# Side-chain replacements in a minibinder against Streptomyces shikimate dehydrogenase

Target, shikimate dehydrogenase: MTKHSYLFGCVGSDNSDPLGFQLHEREADRHGLRYLCRRVHGGRRITHGKDLSALLRTCQGFGYSGLSIAAPYRQLAAEQVDDMSEAAARRRSLDLVLFTEDGRTVGHSTDVDSCAAAFARGLPDRPLGRVLQLGADGVGNALAHGLHDQGAEHLSVVDPDLHRAEALVARLNAYAGGDWAKAFPADGLRRLLGQANGLVNALCPTASGRHLAAALAEVLHPDLWIFDFCYRPIGTALLREGSVRGCRVVHGGGVLVNETAHAFRLVTGLSPHTARMFADFADLTAGPQAHT

Starting minibinder, 80 residues: KDVLEELEEMFAPYRGDSLPAAFPWVVLAQAYLDVRAEYEEAEESDDNDEELLERLRRRMRELEDHMRDHIQEAKEARNQ

Binder helix 2 lay across a largely nonpolar target surface that included V158, P160, A186, L189, L203, L212 and A215. Binder helix 3 met a more polar stretch around target R210, H211 and E218. All structures were computed, and each effect comes from comparing predicted interfaces, not from measurement.

## Contacts along the target helix from S208 to E218

The first design was P24Y/R59F. Binder P24 had rested against target S208, while R59 had formed a salt bridge with target E218 and a hydrogen bond to the A214 backbone. Predicted affinity was much lower, and the binder could not be placed reliably. Crowding by tyrosine or removal of the arginine's polar contacts may have been responsible.

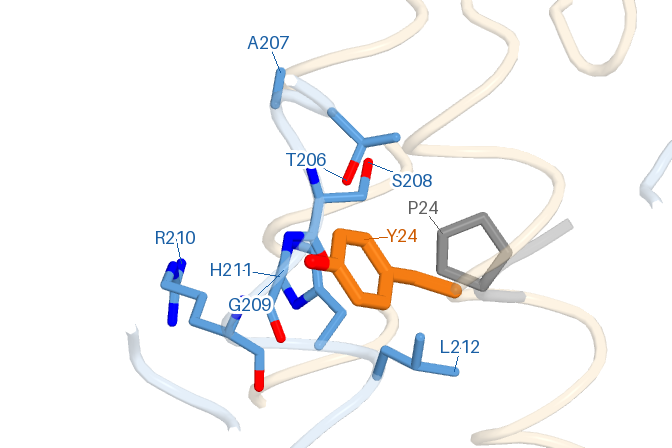
Binder P24Y overlaid on the earlier pose near target S208, H211 and L212, with the old side chain gray, the new one orange and target residues blue. Dashes in these pictures mark polar contacts in a single prediction; the text follows the consensus of the predictions, so the two can differ.

D69E/E73Q, also made from the starting design, altered two binder carboxylates paired with target R210, of which E73 also hydrogen-bonded to H211. The result was a large predicted loss. No dependable binding arrangement emerged, so there were no contacts to explain it.

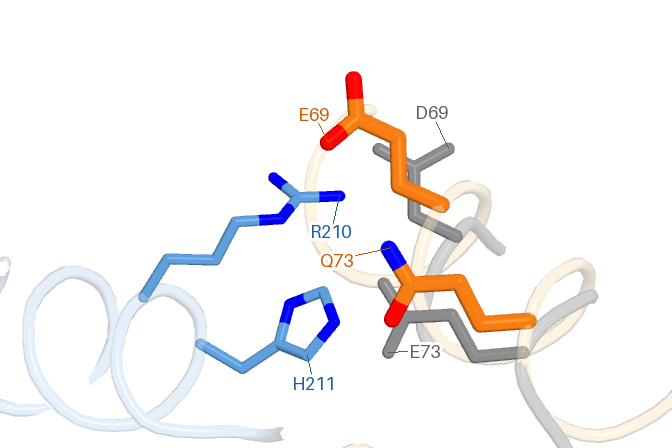
Binder D69E/E73Q overlaid on the earlier pose beside target R210 and H211.

D69M/H70N replaced the same aspartate and a binder histidine that touched target H211. This design was predicted to bind more weakly than the start. Both new residues contacted H211, but binder E73 no longer nestled against it. The new contacts probably did not make up for this or for the missing salt bridge from position 69.

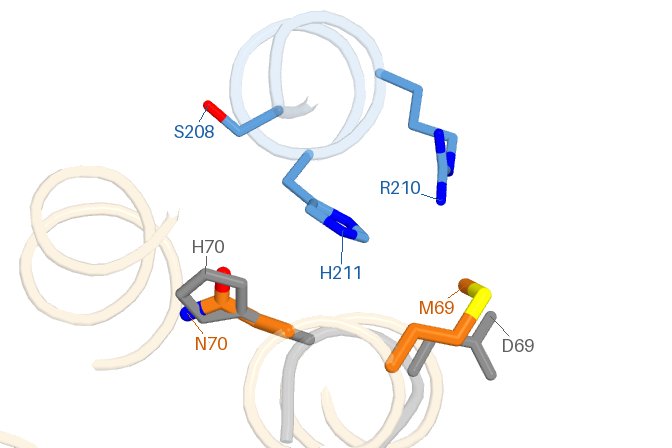
Binder D69M/H70N with target S208, R210 and H211.

## Helix 2 and the surface between target P160 and A215

In P20E/P24M, binder P20 had lacked a consistent partner and P24 had touched only target S208. Predicted affinity was much higher, and this became the best design so far. M24 reached target H211 and L212 as well as S208, while E20 lay against P160 and formed a salt bridge with R164. Binder L19 also gained contact with target P160 and D161. Fuller nonpolar packing at position 24 was a plausible cause, although this design did not separate the replacements.

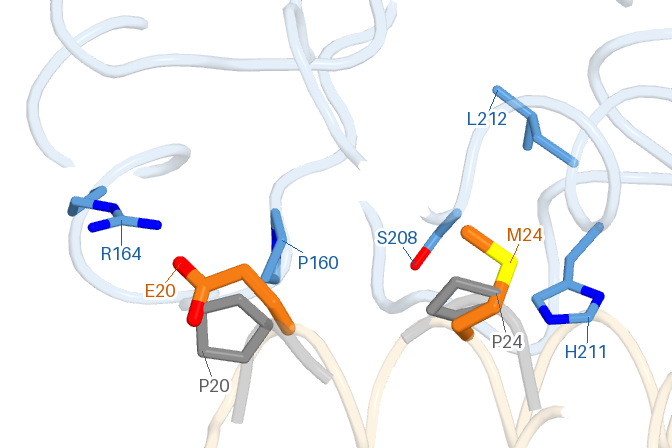
Binder P20E/P24M with target P160, R164, S208, H211 and L212.

M24E/V27L changed that new methionine together with binder V27, which touched target L189. The design was predicted to bind far more weakly than the best design so far. The binder moved to another pose, with L27 against target P160 and E24 lacking a lasting partner. A charge near target L212, extra bulk at position 27, or both may have displaced it.

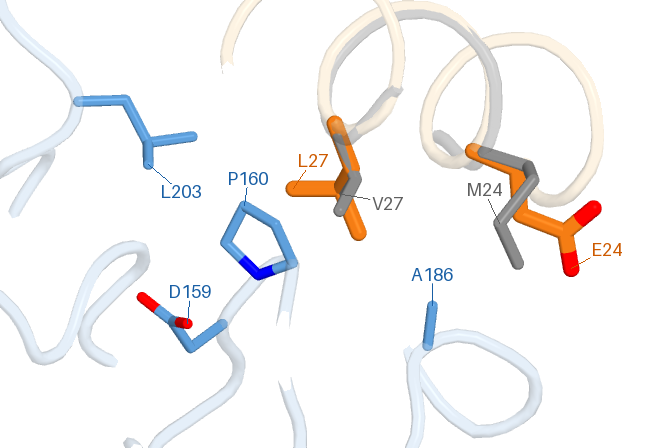
Binder M24E/V27L, with the earlier binder superposed, near target D159, P160, A186 and L203.

A31Y/R59E replaced a binder alanine adjoining target R190 and A215, and the arginine bonded to target A214 and E218. A large predicted loss followed. In an altered pose, Y31 met target P160 and hydrogen-bonded to R164, while E59 made no persistent contact. The ring may not have fitted the alanine's space, and glutamate would be expected to repel E218.

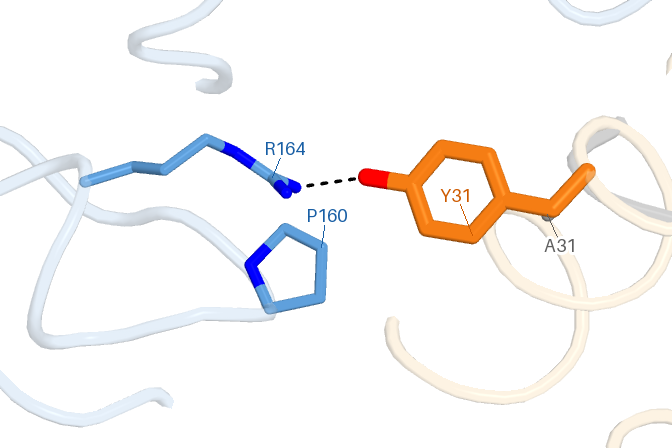
Binder A31Y, with the earlier binder superposed, near target P160 and R164.

E20P/M24I exchanged the binder glutamate that met target P160 and R164, and the methionine that met S208, H211 and L212. The design was predicted to bind more tightly and became the best design so far. I24 kept the methionine's partners, whereas P20 only grazed P160. Binder F23 and V27 regained contact with target L189 and A215, respectively. The R164 salt bridge was evidently dispensable, and the branched isoleucine, the restored proline or both may have seated the helix better.

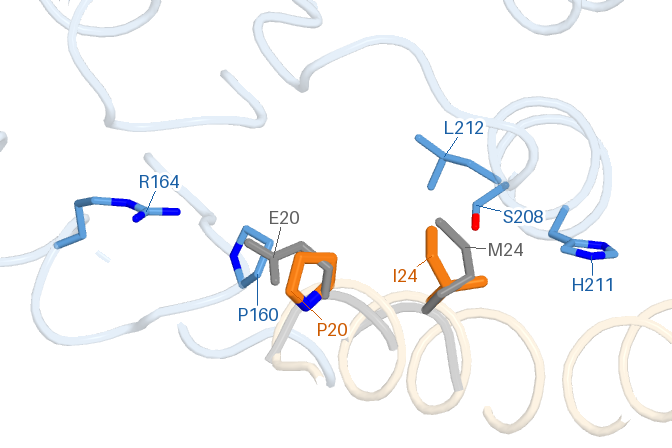
Binder E20P/M24I with target P160, R164, S208, H211 and L212.

## Around target H211 and the nonpolar patch

H66L/D69Q altered binder H66, which hydrogen-bonded to target H211 and touched A214, and D69, which paired with R210. Predicted affinity was far lower than for the best design so far. L66 still touched H211 but lost the hydrogen bond and the A214 contact, while Q69 hydrogen-bonded to R210. Target H211 also lost its hydrogen bond with binder E73 and gained one with H70. Disturbance of this polar network was a likely cause.

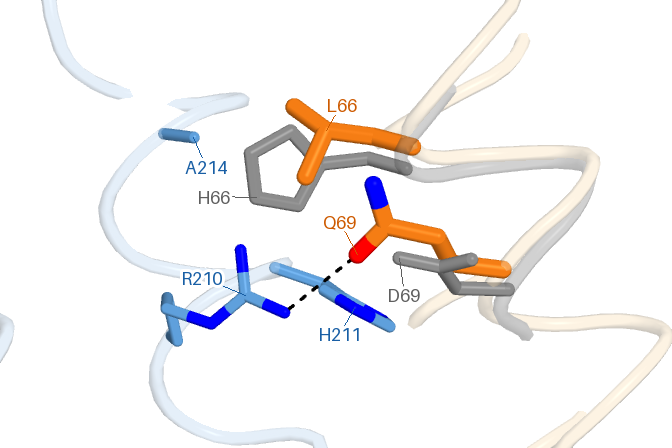
Binder H66L/D69Q with target R210, H211 and A214.

Next came F23M/E73F. Binder F23 had contacted target V158, D159, P160, A186, L189 and L203, and E73 had bonded to R210 and H211. The pair produced a large predicted loss. M23 kept all those partners except V158, and binder V26 lost target A186 and D187. F73 touched H211 without either polar bond. Poorer filling of the ring's site and removal of the carboxylate could each have contributed.

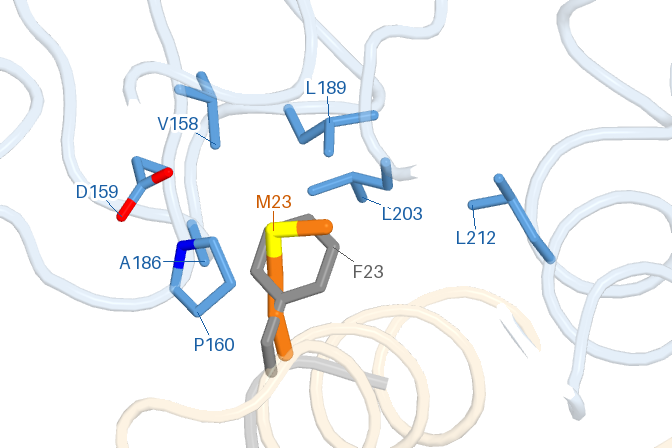
Binder F23M among target V158, D159, P160, A186, L189 and L203.

I24K/H70T replaced the binder isoleucine lying against target S208, H211 and L212, and the histidine beside H211. This design was predicted to bind much more weakly. The binder was repositioned, with K24 just brushing target P160 and T70 finding no regular partner. As with glutamate, a charge at position 24 may have been ill suited to the surface around L212.

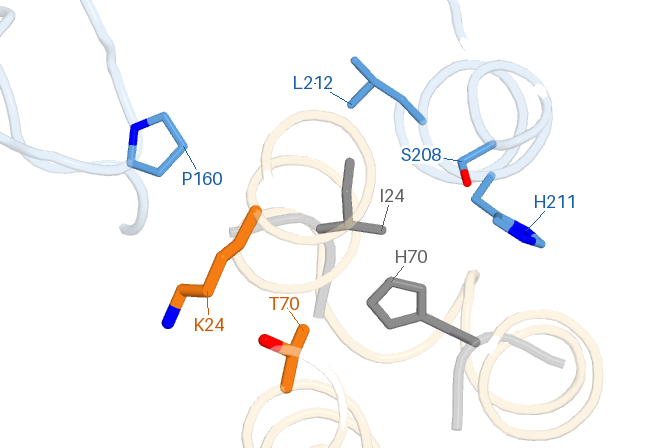
Binder I24K/H70T with target P160, S208, H211 and L212.

In A31L/V35A, binder A31 had adjoined target R190 and A215, while V35 had scarcely reached E218. Predicted affinity was much lower. L31 contacted target A215 and L216, A35 had no stable partner, and binder F23 lost target A186 and L189 while gaining L134. Taken with the tyrosine design, this suggested that bulk at position 31 pushed helix 2 out of place, though neither replacement was tested alone.

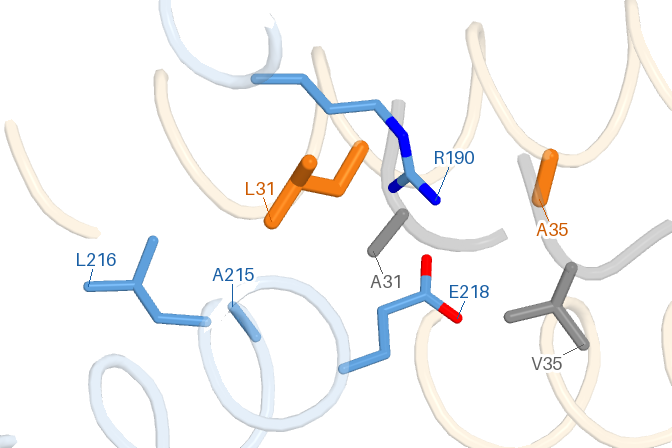
Binder A31L/V35A with target R190, A215, L216 and E218.

## The charged rim and its neighbors

V35K/D69Q changed the binder valine at the edge of target E218 and the aspartate paired with R210. Predicted affinity was about the same, and the design was not carried forward. K35 formed a salt bridge with E218, and Q69 hydrogen-bonded to R210 and touched H211, but binder I24 lost target H211 and L212. Gains and losses may have cancelled. Tolerance of D69Q here also pointed to H66L as the likelier source of the H66L/D69Q loss.

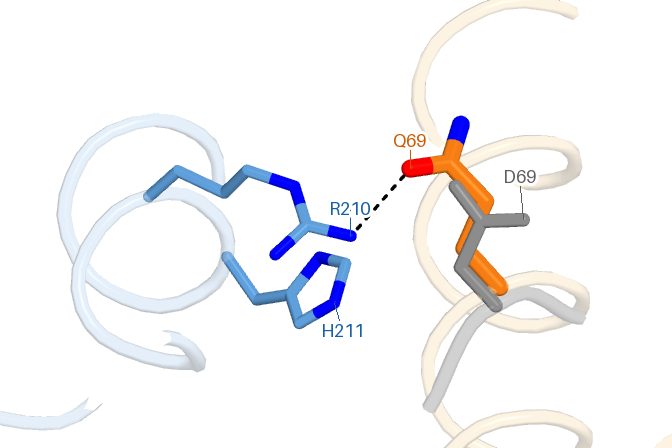
Binder D69Q with target R210 and H211.

L19K/E73D replaced binder L19, which lay against target P160 and D161, and E73, the partner of R210 and H211. There was no clear predicted gain or loss, so the best design so far was retained. K19 kept the leucine's contacts and added a salt bridge to D161. The shorter D73 kept only the hydrogen bond to H211, so one salt bridge may have offset the loss of another.

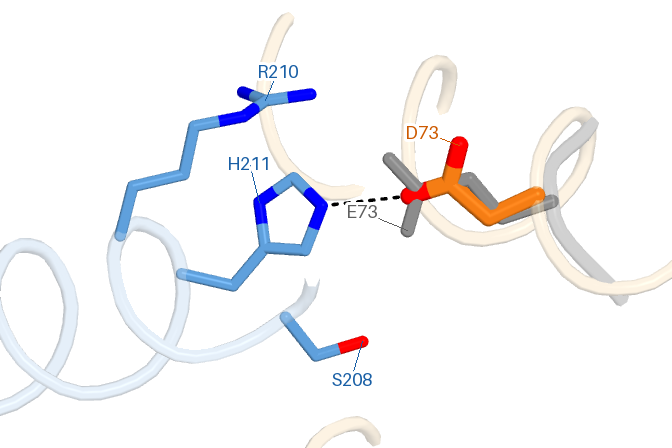
Binder E73D with target S208, R210 and H211.

L19V/L28R changed the same leucine along with binder L28, which contacted target H211 and A215. The predicted loss was large, and the binder's position was too uncertain to assign contacts. Valine may have been too short to reach the target's P160 loop, or arginine too long and polar for the space beside A215.

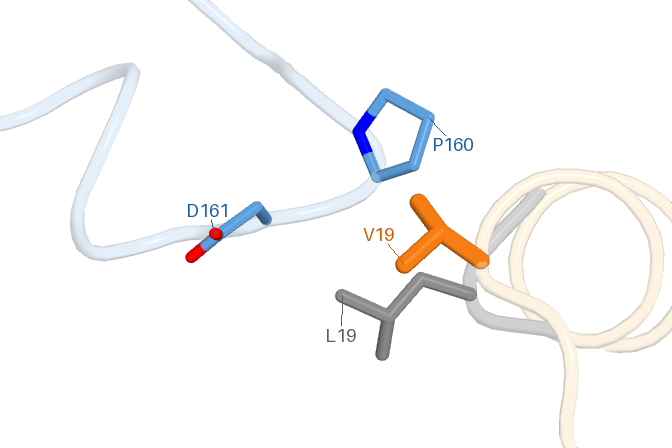
Binder L19V overlaid on the earlier pose near target P160 and D161.

I24L/V26K replaced the binder isoleucine at target S208, H211 and L212, and the valine at A186 and D187. Predicted affinity was essentially unchanged, and neither replacement was kept. L24 retained H211 and L212, while K26 touched A186 and formed a salt bridge with D187. Leucine probably supplied much the same nonpolar surface as isoleucine.

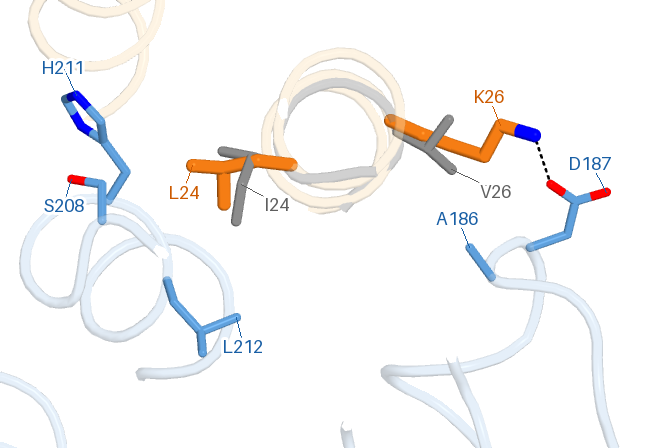
Binder I24L/V26K with target A186, D187, S208, H211 and L212.

## The interface as a whole

The best design overall came from E20P/M24I: KDVLEELEEMFAPYRGDSLPAAFIWVVLAQAYLDVRAEYEEAEESDDNDEELLERLRRRMRELEDHMRDHIQEAKEARNQ

Because position 20 had returned to proline, it differed from the start only by P24I. That replacement alone therefore accounted for a large predicted gain, in an interface modelled with confidence.

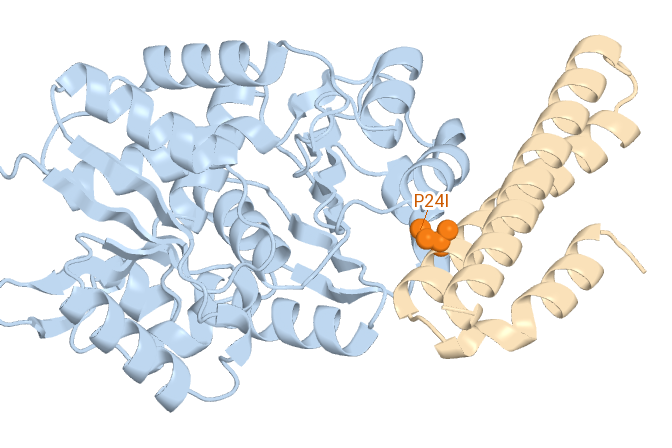
The final complex, with the target pale blue, the binder pale orange and the changed side chain, I24, as orange spheres.

The predictions most clearly favored a medium-sized aliphatic side chain at binder position 24, against target S208, H211 and L212. Evidence elsewhere came from paired replacements and was less direct. On helix 2, it favored aromatic F23 in the target's nonpolar patch, aliphatic V27 and L28, and small A31. On helix 3, it favored positive R59 opposite target E218, hydrogen-bonding H66 at H211, and, near R210 and H211, aspartate or glutamine at 69 and an acid at 73.

Lysine was tolerated at binder positions 19, 26 and 35, but designs with these extra salt bridges showed no net predicted gain. The predictions argued against charge or an aromatic ring at 24, bulk at 31, arginine at 28, and nonpolar replacements of the polar contacts on helix 3.